# Changing an antibody Fv against a carrier domain

The target was the carrier domain of a polyketide synthase-nonribosomal peptide synthetase from Aspergillus clavatus.

Target sequence (residues cited without a prefix): TDESPSMAKMRDVWATVIPQEVLAHFELGPASNFFQVGGDSMLLVRLQTEINKVFGTSISLFQLFDASSLTGMVSLIDHSE

Starting Fv (H: for heavy and L: for light, each chain numbered sequentially): VH: QVQLQESGPGLVKPSETLSLTCTVSGFSISNSNLHWVRQAPGKGLEWLGVIRRDGNTFYNTPFTSRLTISVDTSKNQFSLKLSSVTAADTAVYYCARKDLGSLSHWGQGTLVTVSS VL: EIVLTQSPDFQSVTPKEKVTITCRASQSVLEFFHWYQQKPDQSPKLLIKHATELVSGIPSRFSGSGSGTDFTLTINSLEAEDAATYYCQQVDYSHDTFGQGTKLEIK

A model of the two together, with the target as the first chain:
Amino acid sequence: TDESPSMAKMRDVWATVIPQEVLAHFELGPASNFFQVGGDSMLLVRLQTEINKVFGTSISLFQLFDASSLTGMVSLIDHSE
Amino acid sequence: QVQLQESGPGLVKPSETLSLTCTVSGFSISNSNLHWVRQAPGKGLEWLGVIRRDGNTFYNTPFTSRLTISVDTSKNQFSLKLSSVTAADTAVYYCARKDLGSLSHWGQGTLVTVSS
Amino acid sequence: EIVLTQSPDFQSVTPKEKVTITCRASQSVLEFFHWYQQKPDQSPKLLIKHATELVSGIPSRFSGSGSGTDFTLTINSLEAEDAATYYCQQVDYSHDTFGQGTKLEIK
Repeated sequence: TDESPSMAKMRDVWATVIPQEVLAHFELGPASNFFQVGGDSMLLVRLQTEINKVFGTSISLFQLFDASSLTGMVSLIDHSE
Repeated sequence: QVQLQESGPGLVKPSETLSLTCTVSGFSISNSNLHWVRQAPGKGLEWLGVIRRDGNTFYNTPFTSRLTISVDTSKNQFSLKLSSVTAADTAVYYCARKDLGSLSHWGQGTLVTVSS
Repeated sequence: EIVLTQSPDFQSVTPKEKVTITCRASQSVLEFFHWYQQKPDQSPKLLIKHATELVSGIPSRFSGSGSGTDFTLTINSLEAEDAATYYCQQVDYSHDTFGQGTKLEIK
């Protein structure tokens, strides 16, 4: 597959935050939405921390809330350089 | 300048469909979370629903069977259709853009009266 | 679904006084919480976003505080132009909720 490095890293970051019970039954793809795969507002705070750590960014919680799909969050990373 | 403007008929007969359009400018409609809110005369704000930037729609519970929100990116418009209206649907209807979690930009509102 | 209950429903106030409006959520919420002002025959205007952040262009006499279930809008020295209805709002991914509104009138 020709998945971008940012997409692969983002999927791995999501996997550290989403409950393992969900991941046992669901494979994350580009269209997956954080709030539809077991995420919630509290987990979004944890996700923000991990994203900014892994990617060296300062993406706000509210940006992630607005663009809450896997692809959407990758877009935030690619445009924040 | 971010701008939103509601348009549509001001009078709708009972049992018919209320149809409104919001024309936008100053932002990318396809990357925006777009809302409809209404306010009956003398009453508070009532959230109707959203079309999110990923295309998913969500409607307030009382409206799930009657409400449709859609977007036409080629015209920079998004629309509301509310079927089977009654006098209780008489209200000012607002379109609004949510930015970073808050409804930061609102249209001026358009009054729709449901009457024979 | 979260219910937001504002207090008071109505208040008649004297200019220069401090005004406090409260909003209580039926469940704990994060800072996805906002305050709006609406003057007669006008669209709502965002005042405070994210519970405590004053929106650019809004006078500094307005402030927001609170977290969890209890949120407060404060107007430190009321001015005549502040006569309006004030709404709190909670935002979730799939649902927004408004409080019922608090109408402030100037004496």

All structures and binding outcomes here came from computational predictions, not from measurements.

1. The bottom line on L:D96T was much poorer predicted binding. L:D96, in CDR-L3, had no consistent contact with the target, and the threonine variant could not be placed reliably, so contacts did not explain the loss. The aspartate may have supported the shape of the binder's own loops. The starting Fv remained the working design.

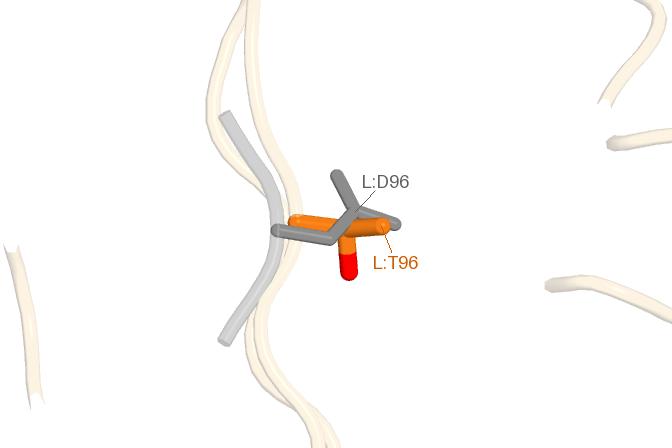
Close-up of L:D96T, with the old side chain gray and the new one orange; target residues, blue elsewhere, are too distant to be drawn. In every panel, a dashed line is a polar contact in that particular model; the description keeps to bonds found in a majority of the models.

2. As long as H:L100I/L:D92L/L:Y93A was included, the binder was predicted to fall far short of the working design. H:L100 in CDR-H3 had rested against F62 and Q63, its backbone hydrogen-bonded to D66. In CDR-L3, L:D92 had grazed S41 and F65, while L:Y93 lay against N33 and F35 and hydrogen-bonded to N33. No dependable binding geometry emerged. Losing the tyrosine ring was a plausible cost, but no single change could be blamed.

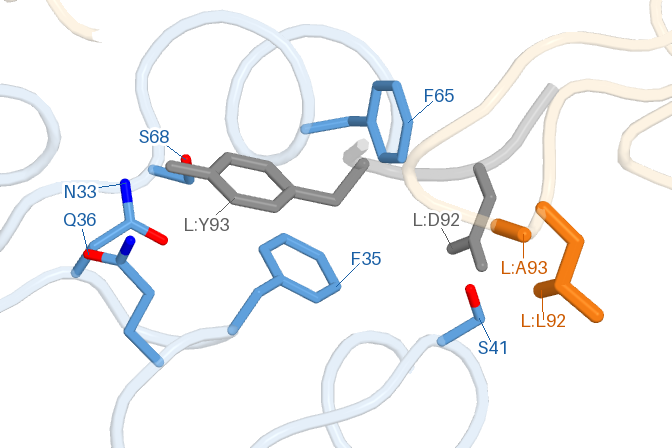
L:Y93A and L:D92L, overlaid on the earlier pose, near N33, F35, S41 and F65.

3. In the presence of L:L30I/L:F32E/L:H50V, modelled binding appeared greatly diminished. In CDR-L1, L:L30 had touched S41 and L:F32 had nestled against L61, F62 and F65, while L:H50 in CDR-L2 also met F62. The variant's position on the target was uncertain. Burying a glutamate against hydrophobic side chains is generally costly, although this round did not isolate that effect.

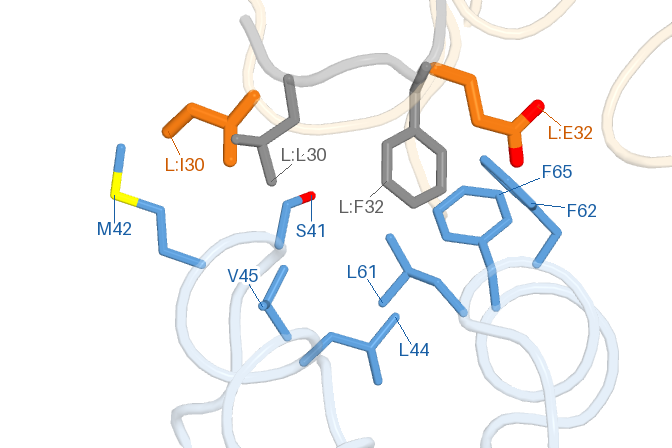
L:F32E and L:L30I, overlaid on the earlier pose, near S41, L61, F62 and F65.

4. Introduced into the working design, L:L30V produced a loss in predicted binding. Leucine had reached S41 on a target helix, and the valine variant gave no trustworthy complex. Valine is also hydrophobic, but it is shorter and branches nearer the backbone, so reach or shape may have mattered.

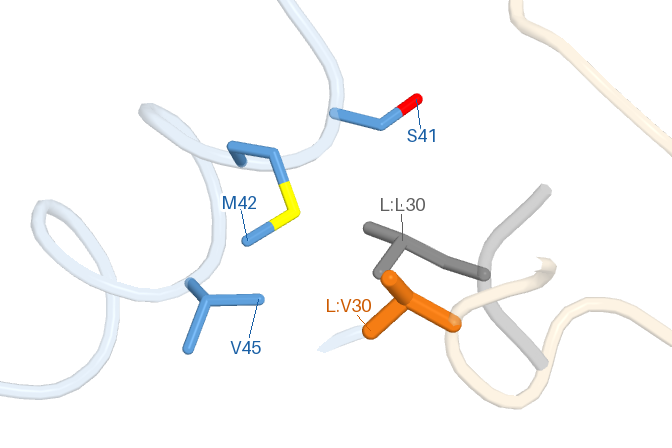
L:L30V beside S41, M42 and V45.

5. The H:R52Y/H:L100G/L:V91Y substitutions sharply reduced predicted affinity. H:R52 in CDR-H2 had hydrogen-bonded to the backbone of F65 and D66, H:L100 had covered F62 and Q63, and L:V91 in CDR-L3 had sat against F65. The new contacts could not be established. Glycine removed a hydrophobic side chain and L:Y91 added bulk, so either a gap or crowding could have contributed.

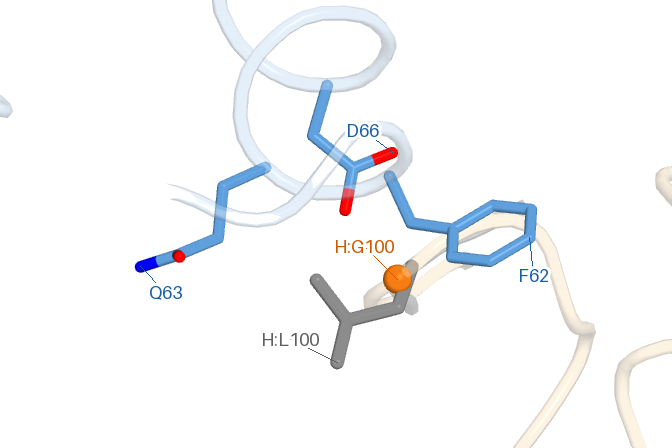
H:L100G beside F62, Q63 and D66.

6. Variant H:R52Y came out at parity in predicted affinity and was not kept. Tyrosine gave up the arginine's hydrogen bonds and only brushed F65. Elsewhere, H:R53 traded its contact with A67 for a hydrogen bond to the D66 backbone, L:D92 gained one to S41, and L:Y93 no longer leaned on N33. The new bonds may have compensated. This change alone therefore seemed unable to account for round 5.

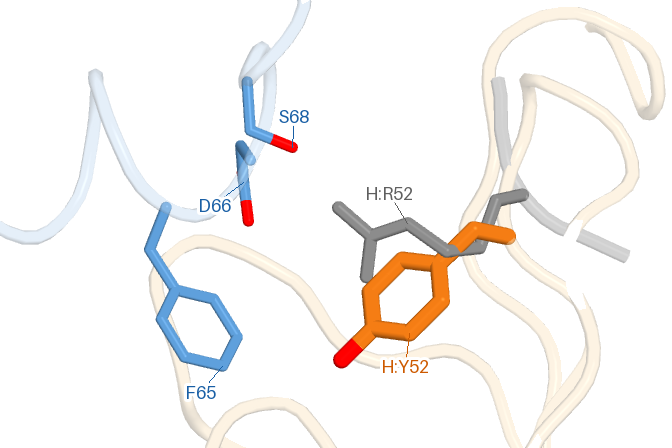
H:R52Y beside F65, D66 and S68.

7. The bottom line on H:G101A was greatly improved predicted binding, and this variant became the working design. The CDR-H3 glycine had offered only a backbone hydrogen bond to D66. Alanine preserved that bond and added contact with F65. Its methyl group probably filled a small space beside the aromatic ring, burying hydrophobic surface without disturbing the loop.

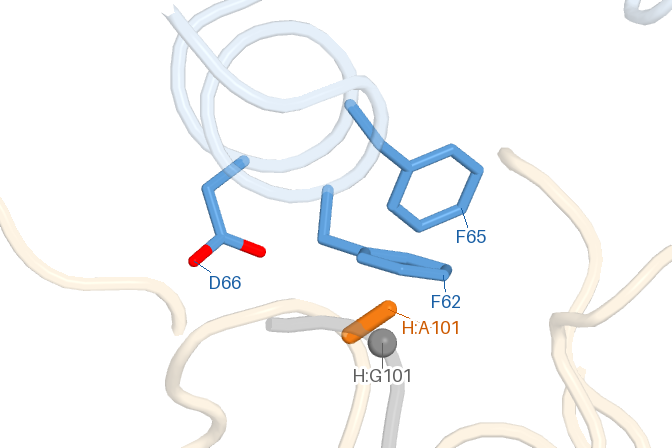
H:G101A beside F62, F65 and D66.

8. With H:D54N included, the binder was expected to underperform the working design by a wide margin. H:D54 in CDR-H2 had hydrogen-bonded to N33 in a target loop, and the variant found no convincing placement. Asparagine is nearly the same size but is a weaker hydrogen-bond acceptor, which suggested that the carboxylate itself mattered.

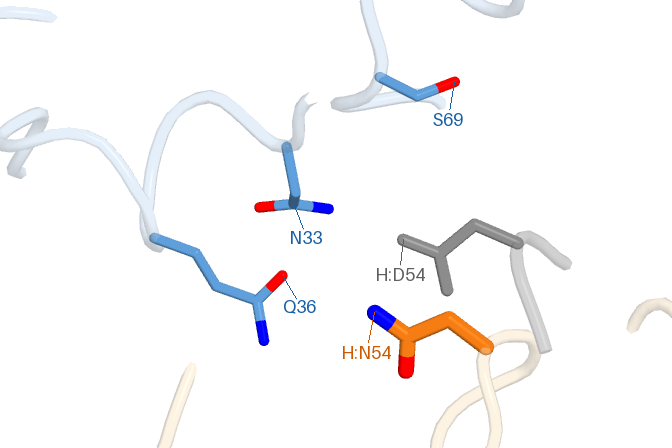
H:D54N beside the target's N33, Q36 and S69.

9. In the presence of H:R52Y/H:D99N/H:A101S, computed binding appeared diminished. Tyrosine only skimmed F65, forfeiting the arginine's bonds to S68 and the backbone of F65 and D66. H:D99N in CDR-H3 removed a negative charge near D66, leaving a faint contact. H:S101 still met F65 but lost the backbone bond to D66, and H:R53 left A67. Any relief of charge repulsion was apparently outweighed.

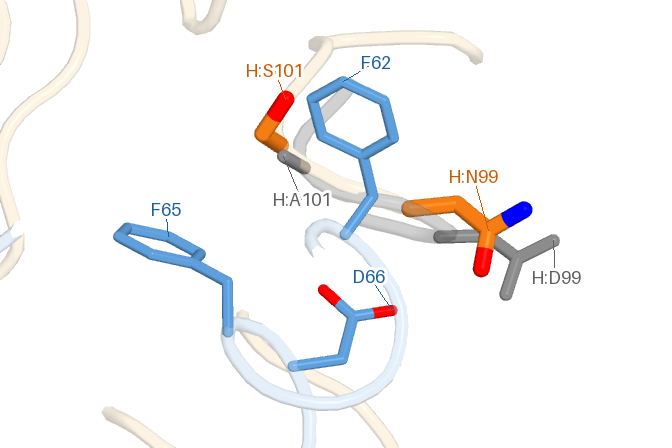
H:A101S and H:D99N beside F62, F65 and D66.

10. Introduced into the working design, H:A101Y produced a large loss in predicted binding. Alanine had fitted against F65 while its backbone held D66, whereas the tyrosine variant had no well-defined bound arrangement. A space that suited a methyl group was probably too tight for an aromatic ring.

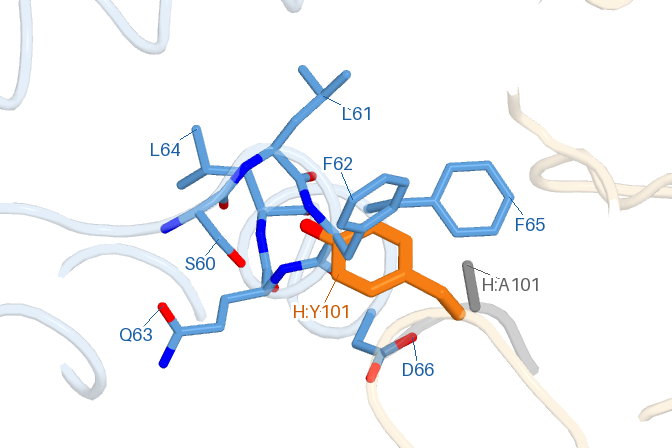
H:A101Y, overlaid on the earlier pose, with target residues S60 through D66.

11. The H:A101S substitution strongly reduced predicted affinity. Serine again kept contact with F65 but lost the backbone bond to D66. The bonds from H:N33 in CDR-H1 to the D66 backbone and from H:R53's neighbour H:R52 to S68 also disappeared. H:R53 left A67 to lie against D66 in a salt bridge, and H:L100 pressed against D66, but these gains did not rescue the variant. A hydroxyl in this snug, hydrophobic spot may have unsettled the surrounding bonds. The milder loss in round 9 hinted that its other changes had partly compensated.

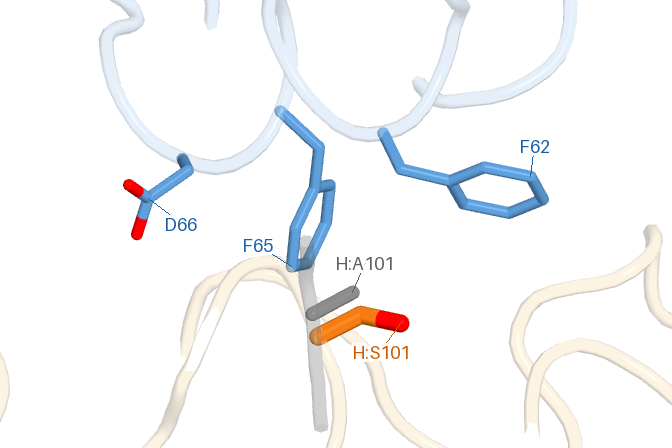
H:A101S beside F62, F65 and D66.

12. Variant L:H50Y showed a large loss in predicted affinity. Both histidine and tyrosine lay against F62, so the local contact did not explain it. However, the hydrogen bonds from H:N33 to the D66 backbone and from H:R52 to S68 were lost. The larger ring may have nudged the target away from the heavy chain.

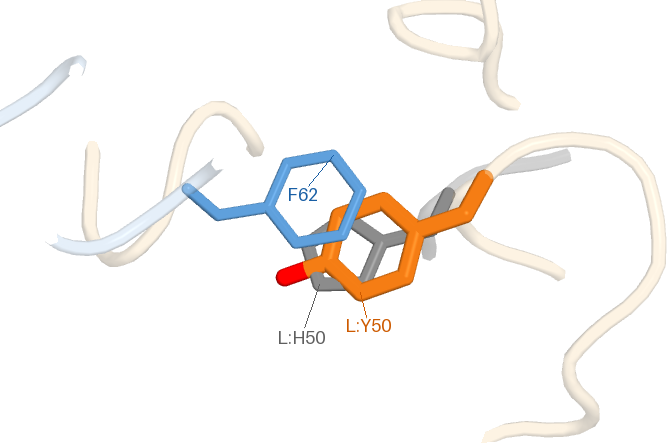
L:H50Y beside F62.

13. The bottom line on H:R53Q was improved predicted binding, and it joined H:G101A in the working design. This CDR-H2 position rested on A67 both before and after, so the contacts offered no clear explanation. A shorter, neutral side chain may have been easier to accommodate beside the small, nonpolar A67.

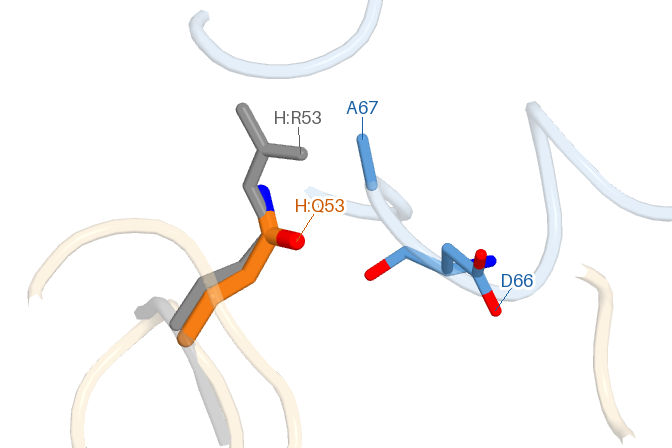
H:R53Q beside D66 and A67.

14. With H:S102A included, the binder was predicted to track the working design closely. Neither serine nor alanine made a persistent target contact from this CDR-H3 position. The hydroxyl seemed dispensable, but removing it brought no benefit, and serine stayed.

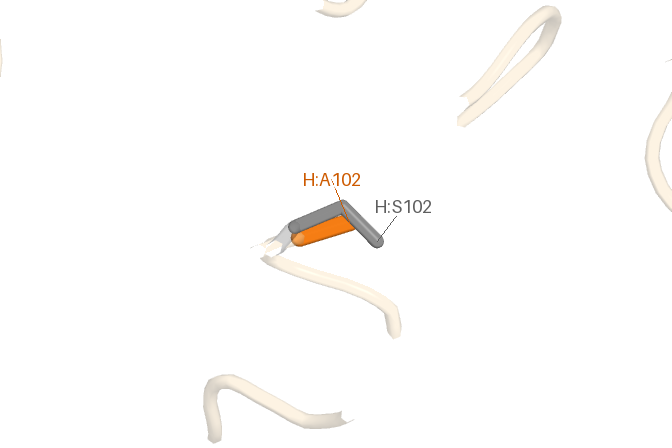
H:S102A, with no target residue near enough to be drawn.

15. In the presence of H:K98Q/L:E31A/L:D92S, modelled binding appeared enhanced, and all three changes were carried forward. In CDR-H3, H:K98 had lacked a stable target contact, whereas glutamine hydrogen-bonded to D66. L:E31A in CDR-L1 kept contact with F62 while removing a charge beside its ring. L:S92 grazed only F65, where aspartate had also brushed S41. H:Q53 gained a bond to the D66 backbone and H:A101 reached F62, while H:R52 lost its bonds to S68 and the D66 backbone. Having fewer charges to bury may have helped, but the credit belonged to the set.

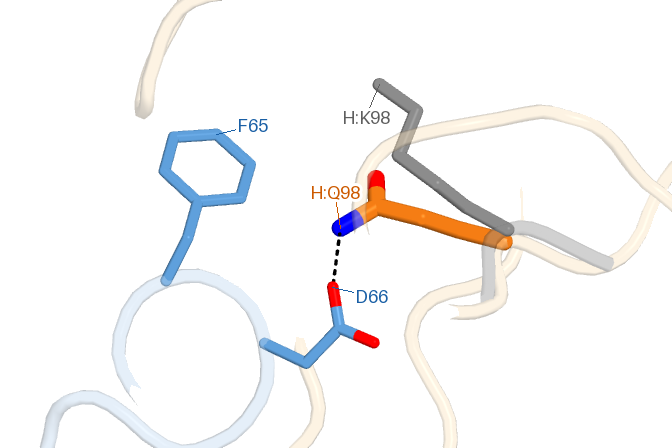
H:K98Q beside F65 and D66.

16. Introduced into the working design, H:Q98L produced no net change in predicted binding, and glutamine stayed. Leucine exchanged the hydrogen bond to D66 for hydrophobic contact with F65. The position could reach either residue, and the two interactions seemed to be of similar value.

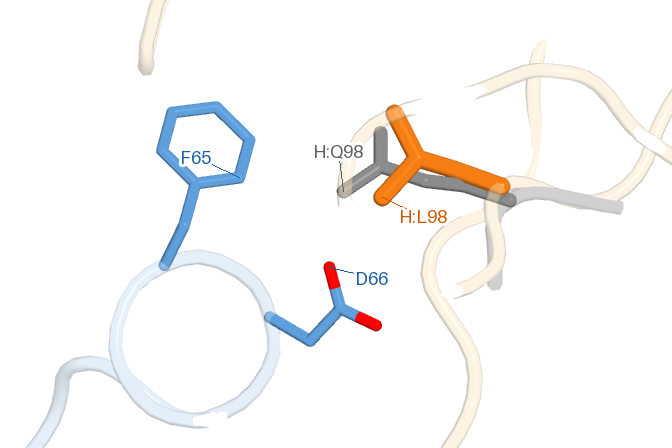
H:Q98L beside F65 and D66.

17. The H:D54S/H:L100G/L:Y93V substitutions greatly reduced predicted affinity. H:D54 had bonded to the target's N33, H:L100 had lain across F62 and Q63 with its backbone bonded to D66, and L:Y93 had covered N33, F35 and Q36. The variant could not be positioned with confidence. Every side chain became smaller, probably sacrificing contact, though their individual costs could not be separated.

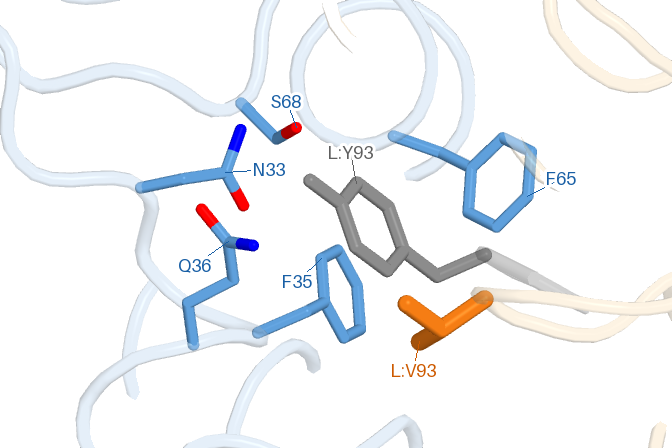
L:Y93V, overlaid on the earlier pose, near N33, F35 and Q36.

18. Variant H:Q53S gave roughly equal predicted affinity and was not adopted. Serine kept the hydrogen bond to the D66 backbone but lost contact with A67, while H:R52 settled against F65. As in round 13, a neutral polar residue seemed to suit this position, and glutamine's length appeared optional.

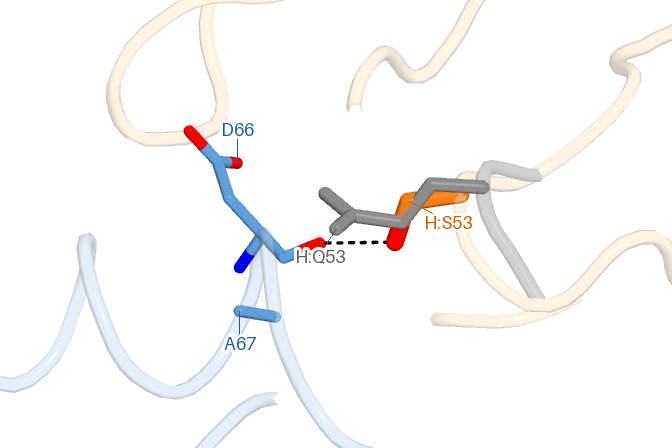
H:Q53S beside D66 and A67.

The best design overall carried H:R53Q/H:K98Q/H:G101A/L:E31A/L:D92S. It was predicted to bind far better than the starting Fv, and its interface was modelled with confidence.

Final sequences: VH: QVQLQESGPGLVKPSETLSLTCTVSGFSISNSNLHWVRQAPGKGLEWLGVIRQDGNTFYNTPFTSRLTISVDTSKNQFSLKLSSVTAADTAVYYCARQDLASLSHWGQGTLVTVSS VL: EIVLTQSPDFQSVTPKEKVTITCRASQSVLAFFHWYQQKPDQSPKLLIKHATELVSGIPSRFSGSGSGTDFTLTINSLEAEDAATYYCQQVSYSHDTFGQGTKLEIK

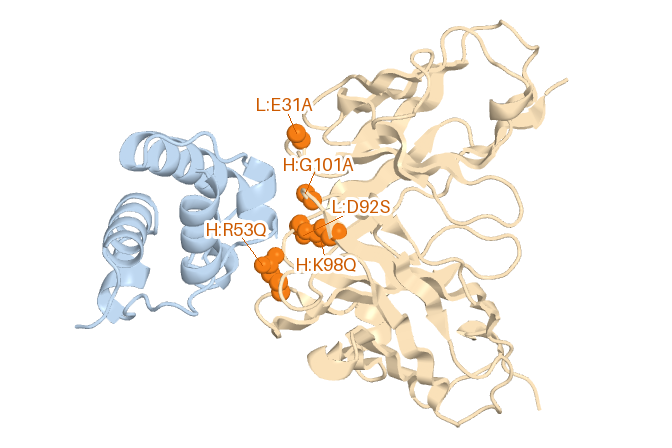
The whole final complex, with the target pale blue, the binder pale orange and the side chains that differ from the start as orange spheres.

The predictions favored a binder that covered the target's hydrophobic L61, F62 and F65 while offering hydrogen bonds to D66. L:A31, L:F32, L:H50, L:V91, H:L100 and H:A101 supplied the cover, mostly through nonpolar or aromatic side chains. The clearest preference was for H:A101, where alanine outperformed glycine, serine and tyrosine. D66 was held by H:Q98 and the backbones of H:L100 and H:A101, while H:N33 and H:Q53 bonded to its backbone. Around this core, the predictions favored a carboxylate at H:D54 facing the target's N33 and leucine at L:L30 against S41 and M42. The ring of L:Y93 covered N33, F35 and Q36, although it, like L:F32, L:V91 and H:L100, was only ever changed in combination.

There was latitude at H:R52, H:Q53, H:Q98 and H:S102, which accepted tyrosine, serine, leucine and alanine respectively. The predictions argued against adding bulk or a hydroxyl at H:A101, enlarging L:H50 to tyrosine, neutralizing H:D54 or shortening L:L30. They also favored keeping L:D96, even though it had no steady contact with the target.